The target is cobalt-precorrin 5A hydrolase/precorrin-3B C17-methyltransferase from Phyllobacterium.

Target sequence: MTSRGYALGLGCERGCAPEEVSALARKVLEQAGIAAKDLKGVYSIDQRAGEPAIVLAAHGLGLRLECFGAQLLEEQTPRLLNPSERVFALMGCHGVAEAAALVGAGPDSILLVGKTKSAHATAALAVKN

Starting antibody Fv, with heavy (HC) and light (LC) chains each numbered sequentially: VH: QVQLQESGPGLVKPSETLSLTCTVSGFSISSANWHWVRQAPGKGLEWLGVIYPEGRTDYNTPFTSRLTISVDTSKNQFSLKLSSVTAADTAVYYCARFQAIALDHWGQGTLVTVSS VL: EIVLTQSPDFQSVTPKEKVTITCRASQSVENLLHWYQQKPDQSPKLLIKHARFLESGIPSRFSGSGSGTDFTLTINSLEAEDAATYYCQQSKDTPFTFGQGTKLEIK

The predicted pose of the binder on its target:
């Protein structure tokens, strides 16, 4: 690996409490030993682009939220650690947090931290390979 | 270049407090997680604990009552205190950086002997 | 606590041969499994992180594989300088844990 960029992927149920998503994001960063300032961005799915919990978590880290369509996220399925048929039925891709992190980090990216769950949210971390 | 250097007394009496400092150069202590690991003579590696950038700590279960890890950002240092030591605490003590998912930089280690 | 069990504890190997060391976790650690080399009287050195990614400056004869509970470190053509003790380590959950070590020596 000749360069690095870290991407945080987030997913949540509609109406999730913002503090839940923020705490989950912090847990994933601690697990990876990554400071928020070293993230290139925060990523999610288009269906959650306006979700306050996701938006506020990104802003709380000092970062922009970028969202992707379900089709692009589904293309990442061979690279997921934790694909879910239930998520596919609901969202149109087999994973939101992991896939958004992978797309955000770039085409040769890998998952550093796989899907980490709280009661209503998920988070994952990827890095450019 | 990131360098970690342990310092502190090499001999500690039983029941006293073992105290070590790790000085970090070439990298900001606020940008990673900082760990202590030890190795008794002829034995394997034993994880002691971690301090995160915000000051939160996690300690290995046997040490929760005796271990304190702290950080001094103004000196770019973090420290270990282990109280009530016995001969079983004789080991080489390493400080290490946890960044990008792994313990990627280690100090050279310092032997601490617990003896009367 | 996640227990890591390495195999073998000790191996004596001829230069240029392939060496395989295994690490088994008591529960899934996903890909949060890392390998370290420790030569006598030296601190550990990170070889492979995240199961399979070579750390910068590590020779390409080293490789890692596996996920979940079963992991392998491979040295494809052993060199004399590879005589050391090798440790796996998980960072899935605190407390972090290490395997007991595999001592590798050259015949």

All structures and binding outcomes described here are computed predictions, and none comes from an experiment.

Round 1 makes the replacement HC E54S, and predicted affinity is higher. In CDR-H2, HC E54 places its negative charge close to that of target E30, whereas the small, neutral serine only grazes that residue. Relief of charge repulsion is the likely explanation. The variant becomes the parent sequence, on which further replacements are made.

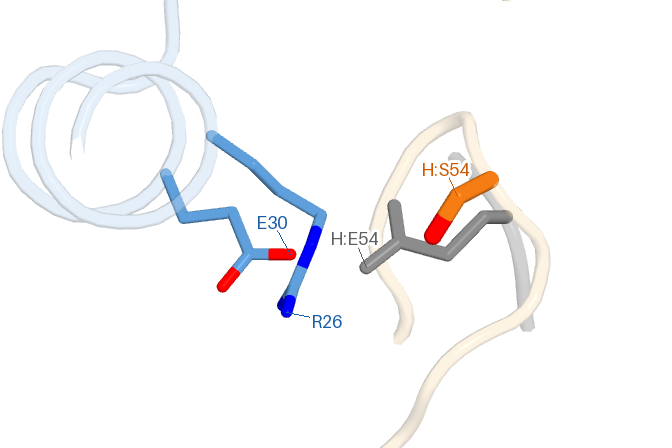
HC E54S near target R26 and E30, with the old side chain in gray, the new one in orange and target residues in blue. These views use one predicted model apiece and draw its polar contacts as dashes; only those that persist from model to model count as bonds in the text.

Round 2 combines HC Y52V with LC F53L, for a large predicted loss. In the parent sequence, HC Y52 in CDR-H2 rests against target E30, and LC F53 in CDR-L2 against target I110. The variant cannot be placed reliably on the target. Smaller side chains may cover these surfaces less well than aromatic rings, but the round does not separate the two effects. Neither replacement is kept.

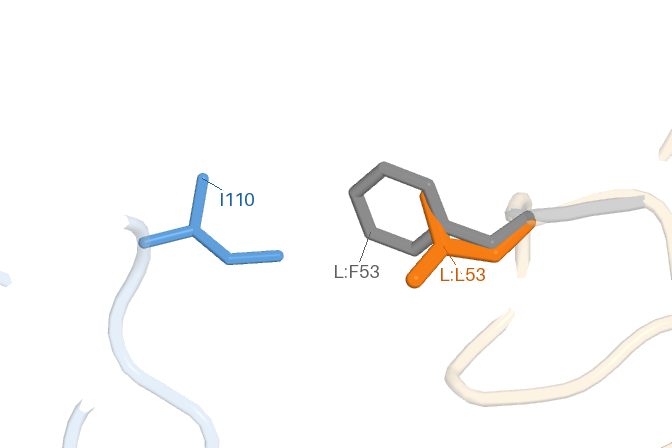
LC F53L beside target I110, with the variant laid onto the earlier design's pose.

Round 3 introduces LC L32A and LC R52S, and the result is expected to be a stronger binder. LC L32 in CDR-L1 only brushes target Q31 and L112, and alanine makes no lasting contact. LC position 52 in CDR-L2 has none before or after. The gains appear nearby: LC E30 now lies against target L81 and hydrogen-bonds to the backbone of target G114, while LC N31 bonds to the backbone of target L111. Less bulk may let CDR-L1 settle closer, although neither replacement can be credited alone. Both enter the parent sequence.

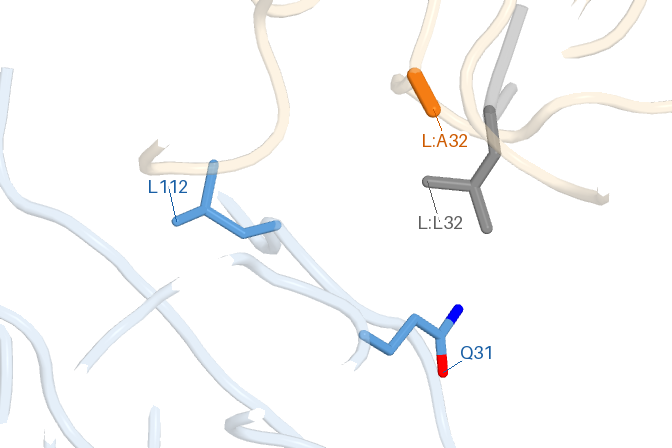
LC L32A with target Q31 and L112.

Round 4 pairs HC A100N with LC E30Q, and predicted affinity is lower. In CDR-H3, asparagine retains alanine's contact with target Y6 and its backbone hydrogen bond to target A32. LC Q30 still meets target L81 but loses the bond to target G114. Elsewhere, LC H50 gains a bond to the target L111 backbone, while HC S54 loses one to target E30 and HC I101 stops packing against target A32. The pair seems to shift several loops, and it is not retained.

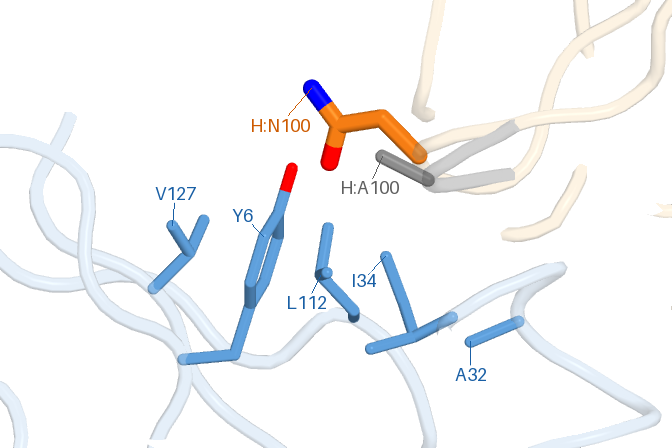
HC A100N among target Y6, A32, I34, L112 and V127.

Round 5 tests LC F53Q, which leaves predicted affinity about the same. Phenylalanine contacts target I110 and N129, and glutamine keeps only the I110 contact. An aromatic ring therefore appears dispensable here. The parent sequence stays as it is.

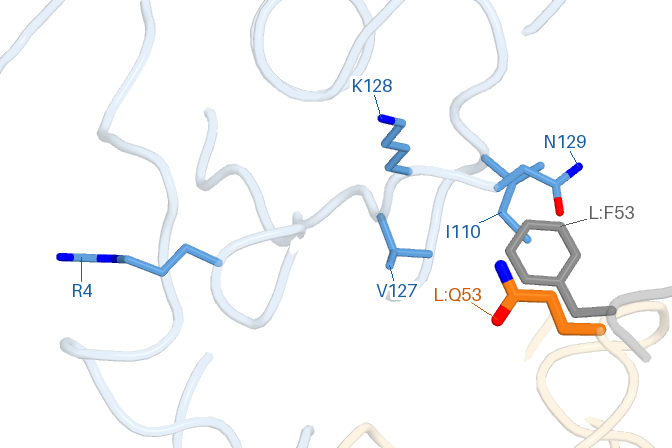
LC F53Q with target R4, I110, V127, K128 and N129.

In round 6, LC L54E brings neither a predicted gain nor a loss. Neither side chain at this CDR-L2 position engages the target steadily, which probably explains why the added charge is tolerated. The replacement is not carried forward.

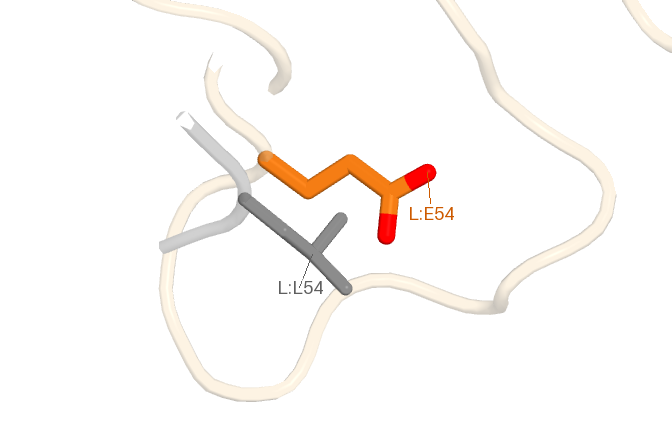
LC L54E, with no target residue close enough to be drawn.

With HC S31I and LC E30N, the round 7 variant is far less likely to bind, by the model. HC S31 in CDR-H1 lies at the fringe of target G33 and K37, while LC E30 engages target L81 and G114. No dependable bound structure emerges for the variant, so crowding by isoleucine and the shorter reach of asparagine remain only possible causes. The parent sequence is unchanged.

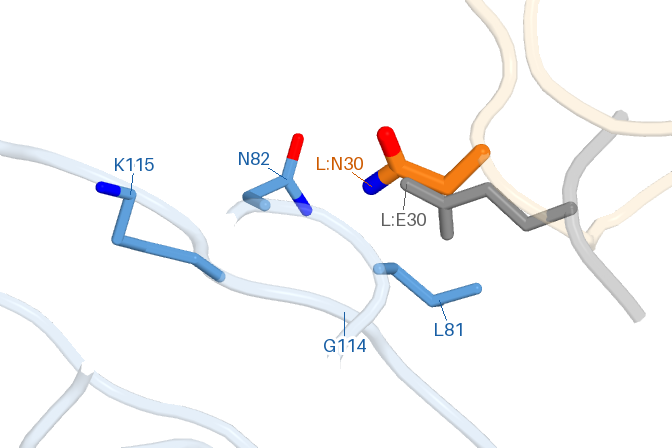
LC E30N near target L81, N82, G114 and K115.

Round 8 joins HC A100T to LC E30H, and predicted affinity is much lower. The replacements alter both the CDR-H3 residue facing target Y6 and A32 and the CDR-L1 residue facing target L81 and G114. Threonine adds a branch next to the backbone, and histidine removes a negative charge. The variant's placement is too uncertain to show which matters, and both are dropped.

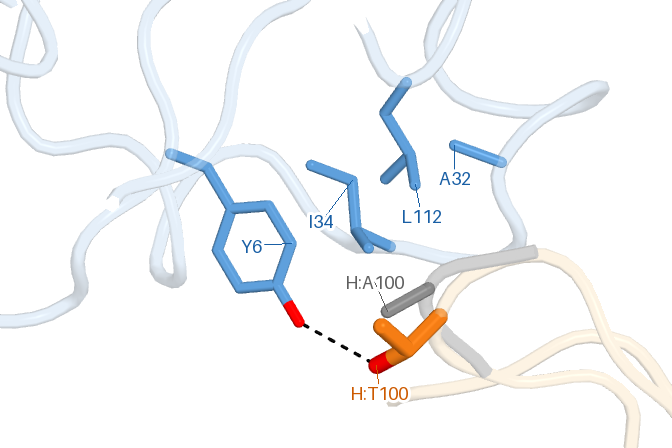
HC A100T with target Y6, A32, I34 and L112.

Round 9 makes HC R56H and LC F53L, and the variant is expected to bind about as well as the parent sequence. Histidine gives up the CDR-H2 salt bridge to target E30, while leucine preserves the contacts with target I110 and N129. The HC S54 backbone gains a hydrogen bond to target E30, and HC A100 reaches target I34, which may compensate. The tolerance of LC F53L here points to HC Y52V as the likelier cause of the round 2 loss, though the backgrounds differ. Neither replacement is adopted.

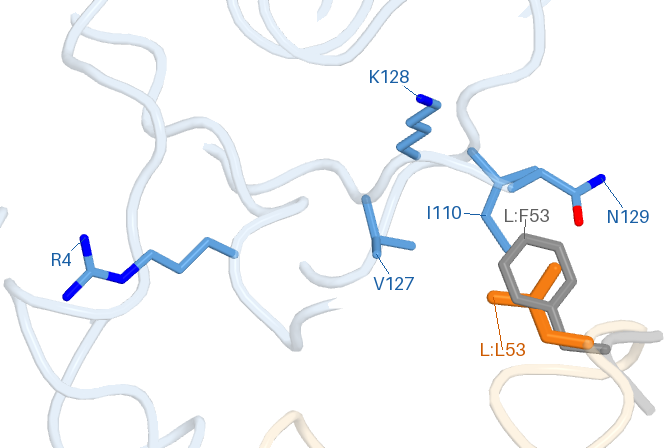
LC F53L among target R4, I110, V127, K128 and N129.

Round 10 tests LC N31F, which is expected to give a weaker binder. Asparagine hydrogen-bonds to the backbone of target L111; the phenyl ring cannot, and instead leans on target L81. LC H50 picks up a bond to that backbone, the LC K92 backbone bonds to target Q31, and HC F98 meets target G33. These additions apparently do not make up for losing the small polar side chain, so LC N31 stays.

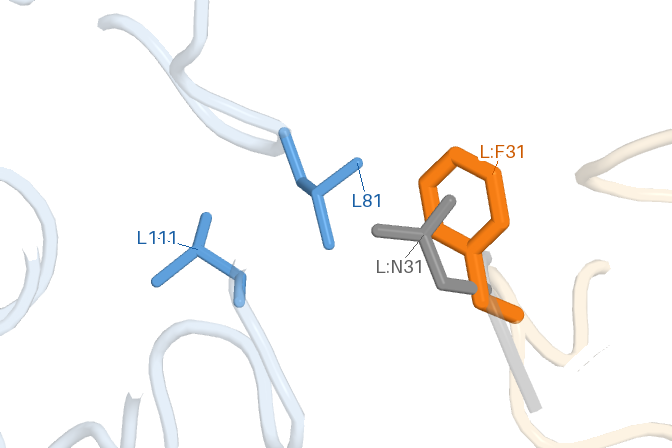
LC N31F beside target L81 and L111.

Round 11 combines HC A100V and HC I101S, with essentially no change in predicted affinity. Valine keeps the contact with target Y6 and the backbone bond to target A32, and also reaches target L112. Serine loses isoleucine's backbone bond to target A32 and its packing against target A32, L112 and V113. The bond from LC E30 to target G114 also disappears. Added nonpolar surface at one CDR-H3 position may offset its removal at the next. The parent sequence is retained.

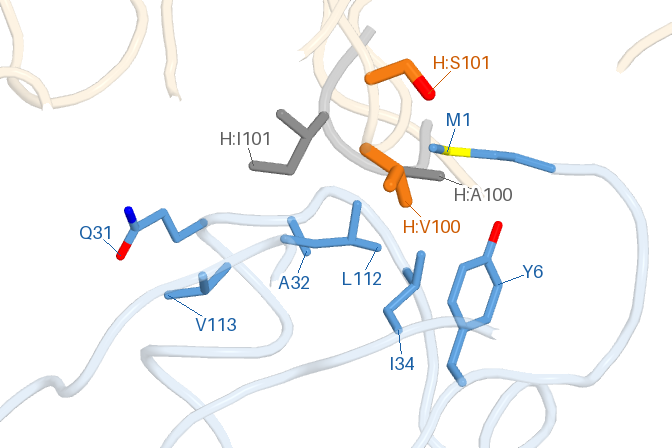
HC A100V and HC I101S with target Y6, A32, I34, L112 and V113.

Round 12 examines LC E30N alone and gives a predicted loss. Asparagine, shorter than glutamate and uncharged, hardly reaches target L81 and makes no bond to target G114. Since glutamine also lacks that bond in round 4, both length and the carboxylate may matter. The loss is smaller than in round 7, suggesting that HC S31I contributes there. LC E30 is kept.

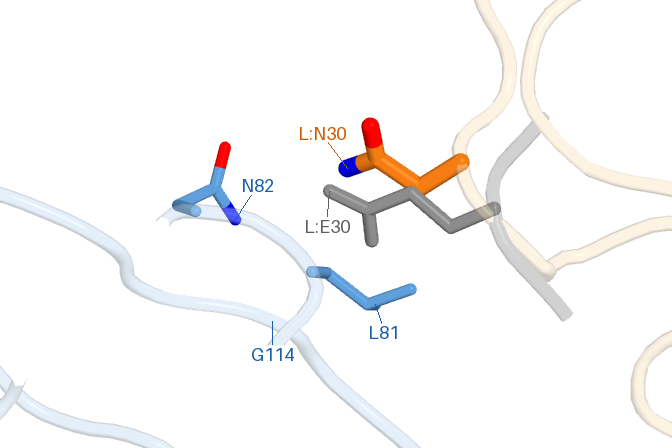
LC E30N with target L81, N82 and G114.

In round 13, HC Q99W makes the antibody less likely to bind, by the model. This CDR-H3 glutamine skims target A32, G33 and D38, and tryptophan adds only glancing contact with target M1 and Y6. Meanwhile, the hydrogen bonds from HC S54 to target E30 and from LC E30 to target G114 are lost, as is the packing of HC I101 against target A32. The bulky ring probably disturbs the wider fit, and it is not retained.

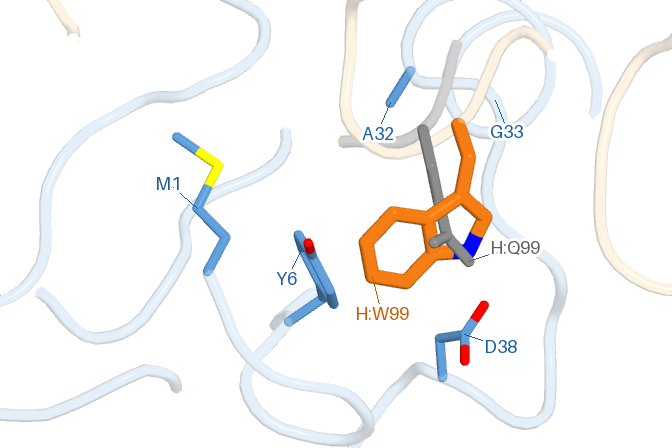
HC Q99W near target M1, Y6, A32, G33 and D38.

Round 14 introduces HC N33L, and the variant is expected to be a much weaker binder. In CDR-H1, asparagine hydrogen-bonds to the backbone of target E30. Leucine is similar in size but has no polar side-chain group, so loss of this bond is a plausible cause, although there is no reliable complex to inspect. The parent sequence keeps asparagine.

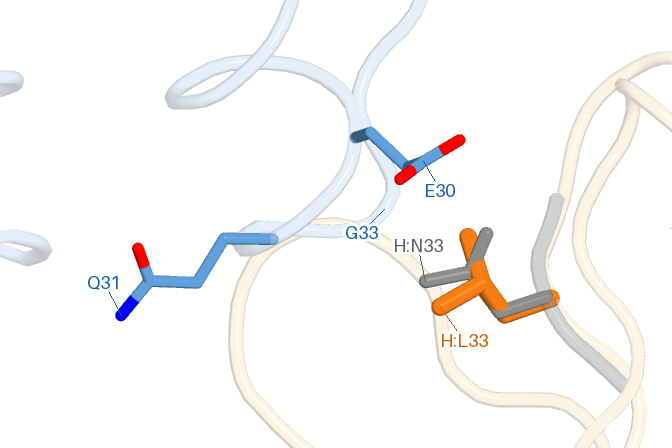
HC N33L near target E30, Q31 and G33, with the variant laid onto the earlier design's pose.

Round 15 tests HC F98L and yields a large predicted gain. The CDR-H3 phenylalanine presses on target A32, whereas leucine makes only light contact with target Q31, A32 and G33. Around it, HC N33 gains a hydrogen bond to the target Q31 backbone, HC Y52 packs against that same residue, and HC P53 meets target E30. The smaller side chain plausibly lets the end of the target helix sit closer to CDR-H1 and CDR-H2. The replacement is kept.

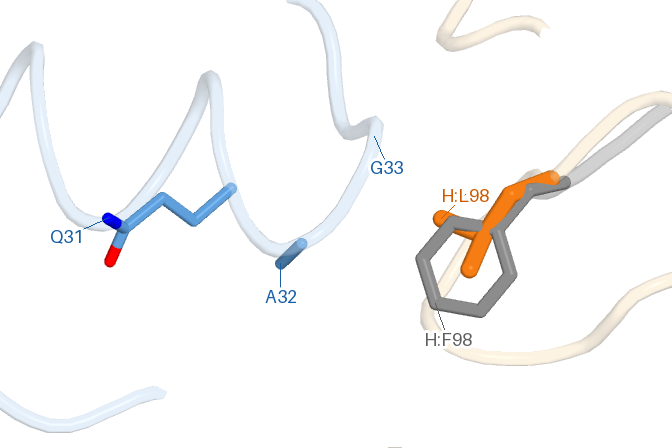
HC F98L with target Q31, A32 and G33.

The best design overall carries HC E54S, HC F98L, LC L32A and LC R52S. Its predicted affinity is far higher than that of the starting Fv, and its interface is modelled with confidence.

Final sequence: VH: QVQLQESGPGLVKPSETLSLTCTVSGFSISSANWHWVRQAPGKGLEWLGVIYPSGRTDYNTPFTSRLTISVDTSKNQFSLKLSSVTAADTAVYYCARLQAIALDHWGQGTLVTVSS VL: EIVLTQSPDFQSVTPKEKVTITCRASQSVENALHWYQQKPDQSPKLLIKHASFLESGIPSRFSGSGSGTDFTLTINSLEAEDAATYYCQQSKDTPFTFGQGTKLEIK

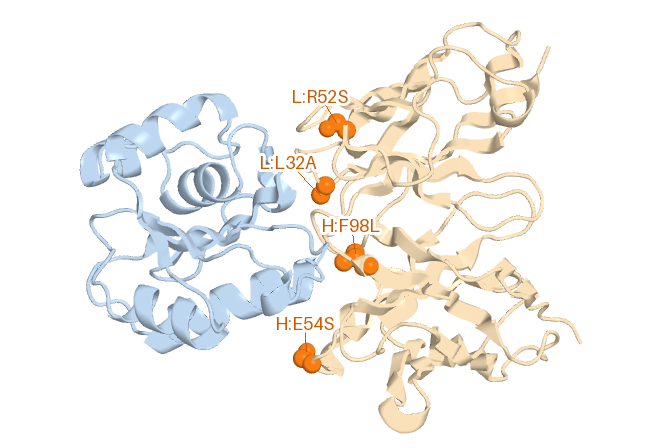
The whole final complex, with the target in pale blue, the binder in pale orange and side chains that differ from the start as orange spheres.

The predictions favor a binder that holds target E30 to G33 with its heavy chain, and target L81 and I110 to G114 mainly with its light chain, often through hydrogen bonds to the target backbone. The preferred polar side chains are asparagine at HC 33 and LC 31, glutamate at LC 30, and a small neutral residue at HC 54. Packing comes from HC Y52, probably best left aromatic, and from nonpolar surface across HC 100 and 101, whose backbones bond to target A32. Leucine is favored over phenylalanine at HC 98, as is the pairing of small residues at LC 32 and 52. LC 53 and 54 tolerate the replacements tried, and the HC R56 salt bridge appears optional. The predictions disfavor a negative charge beside target E30, large rings at HC 98 or 99, and hydrophobic replacements for the asparagines that bond to the target backbone.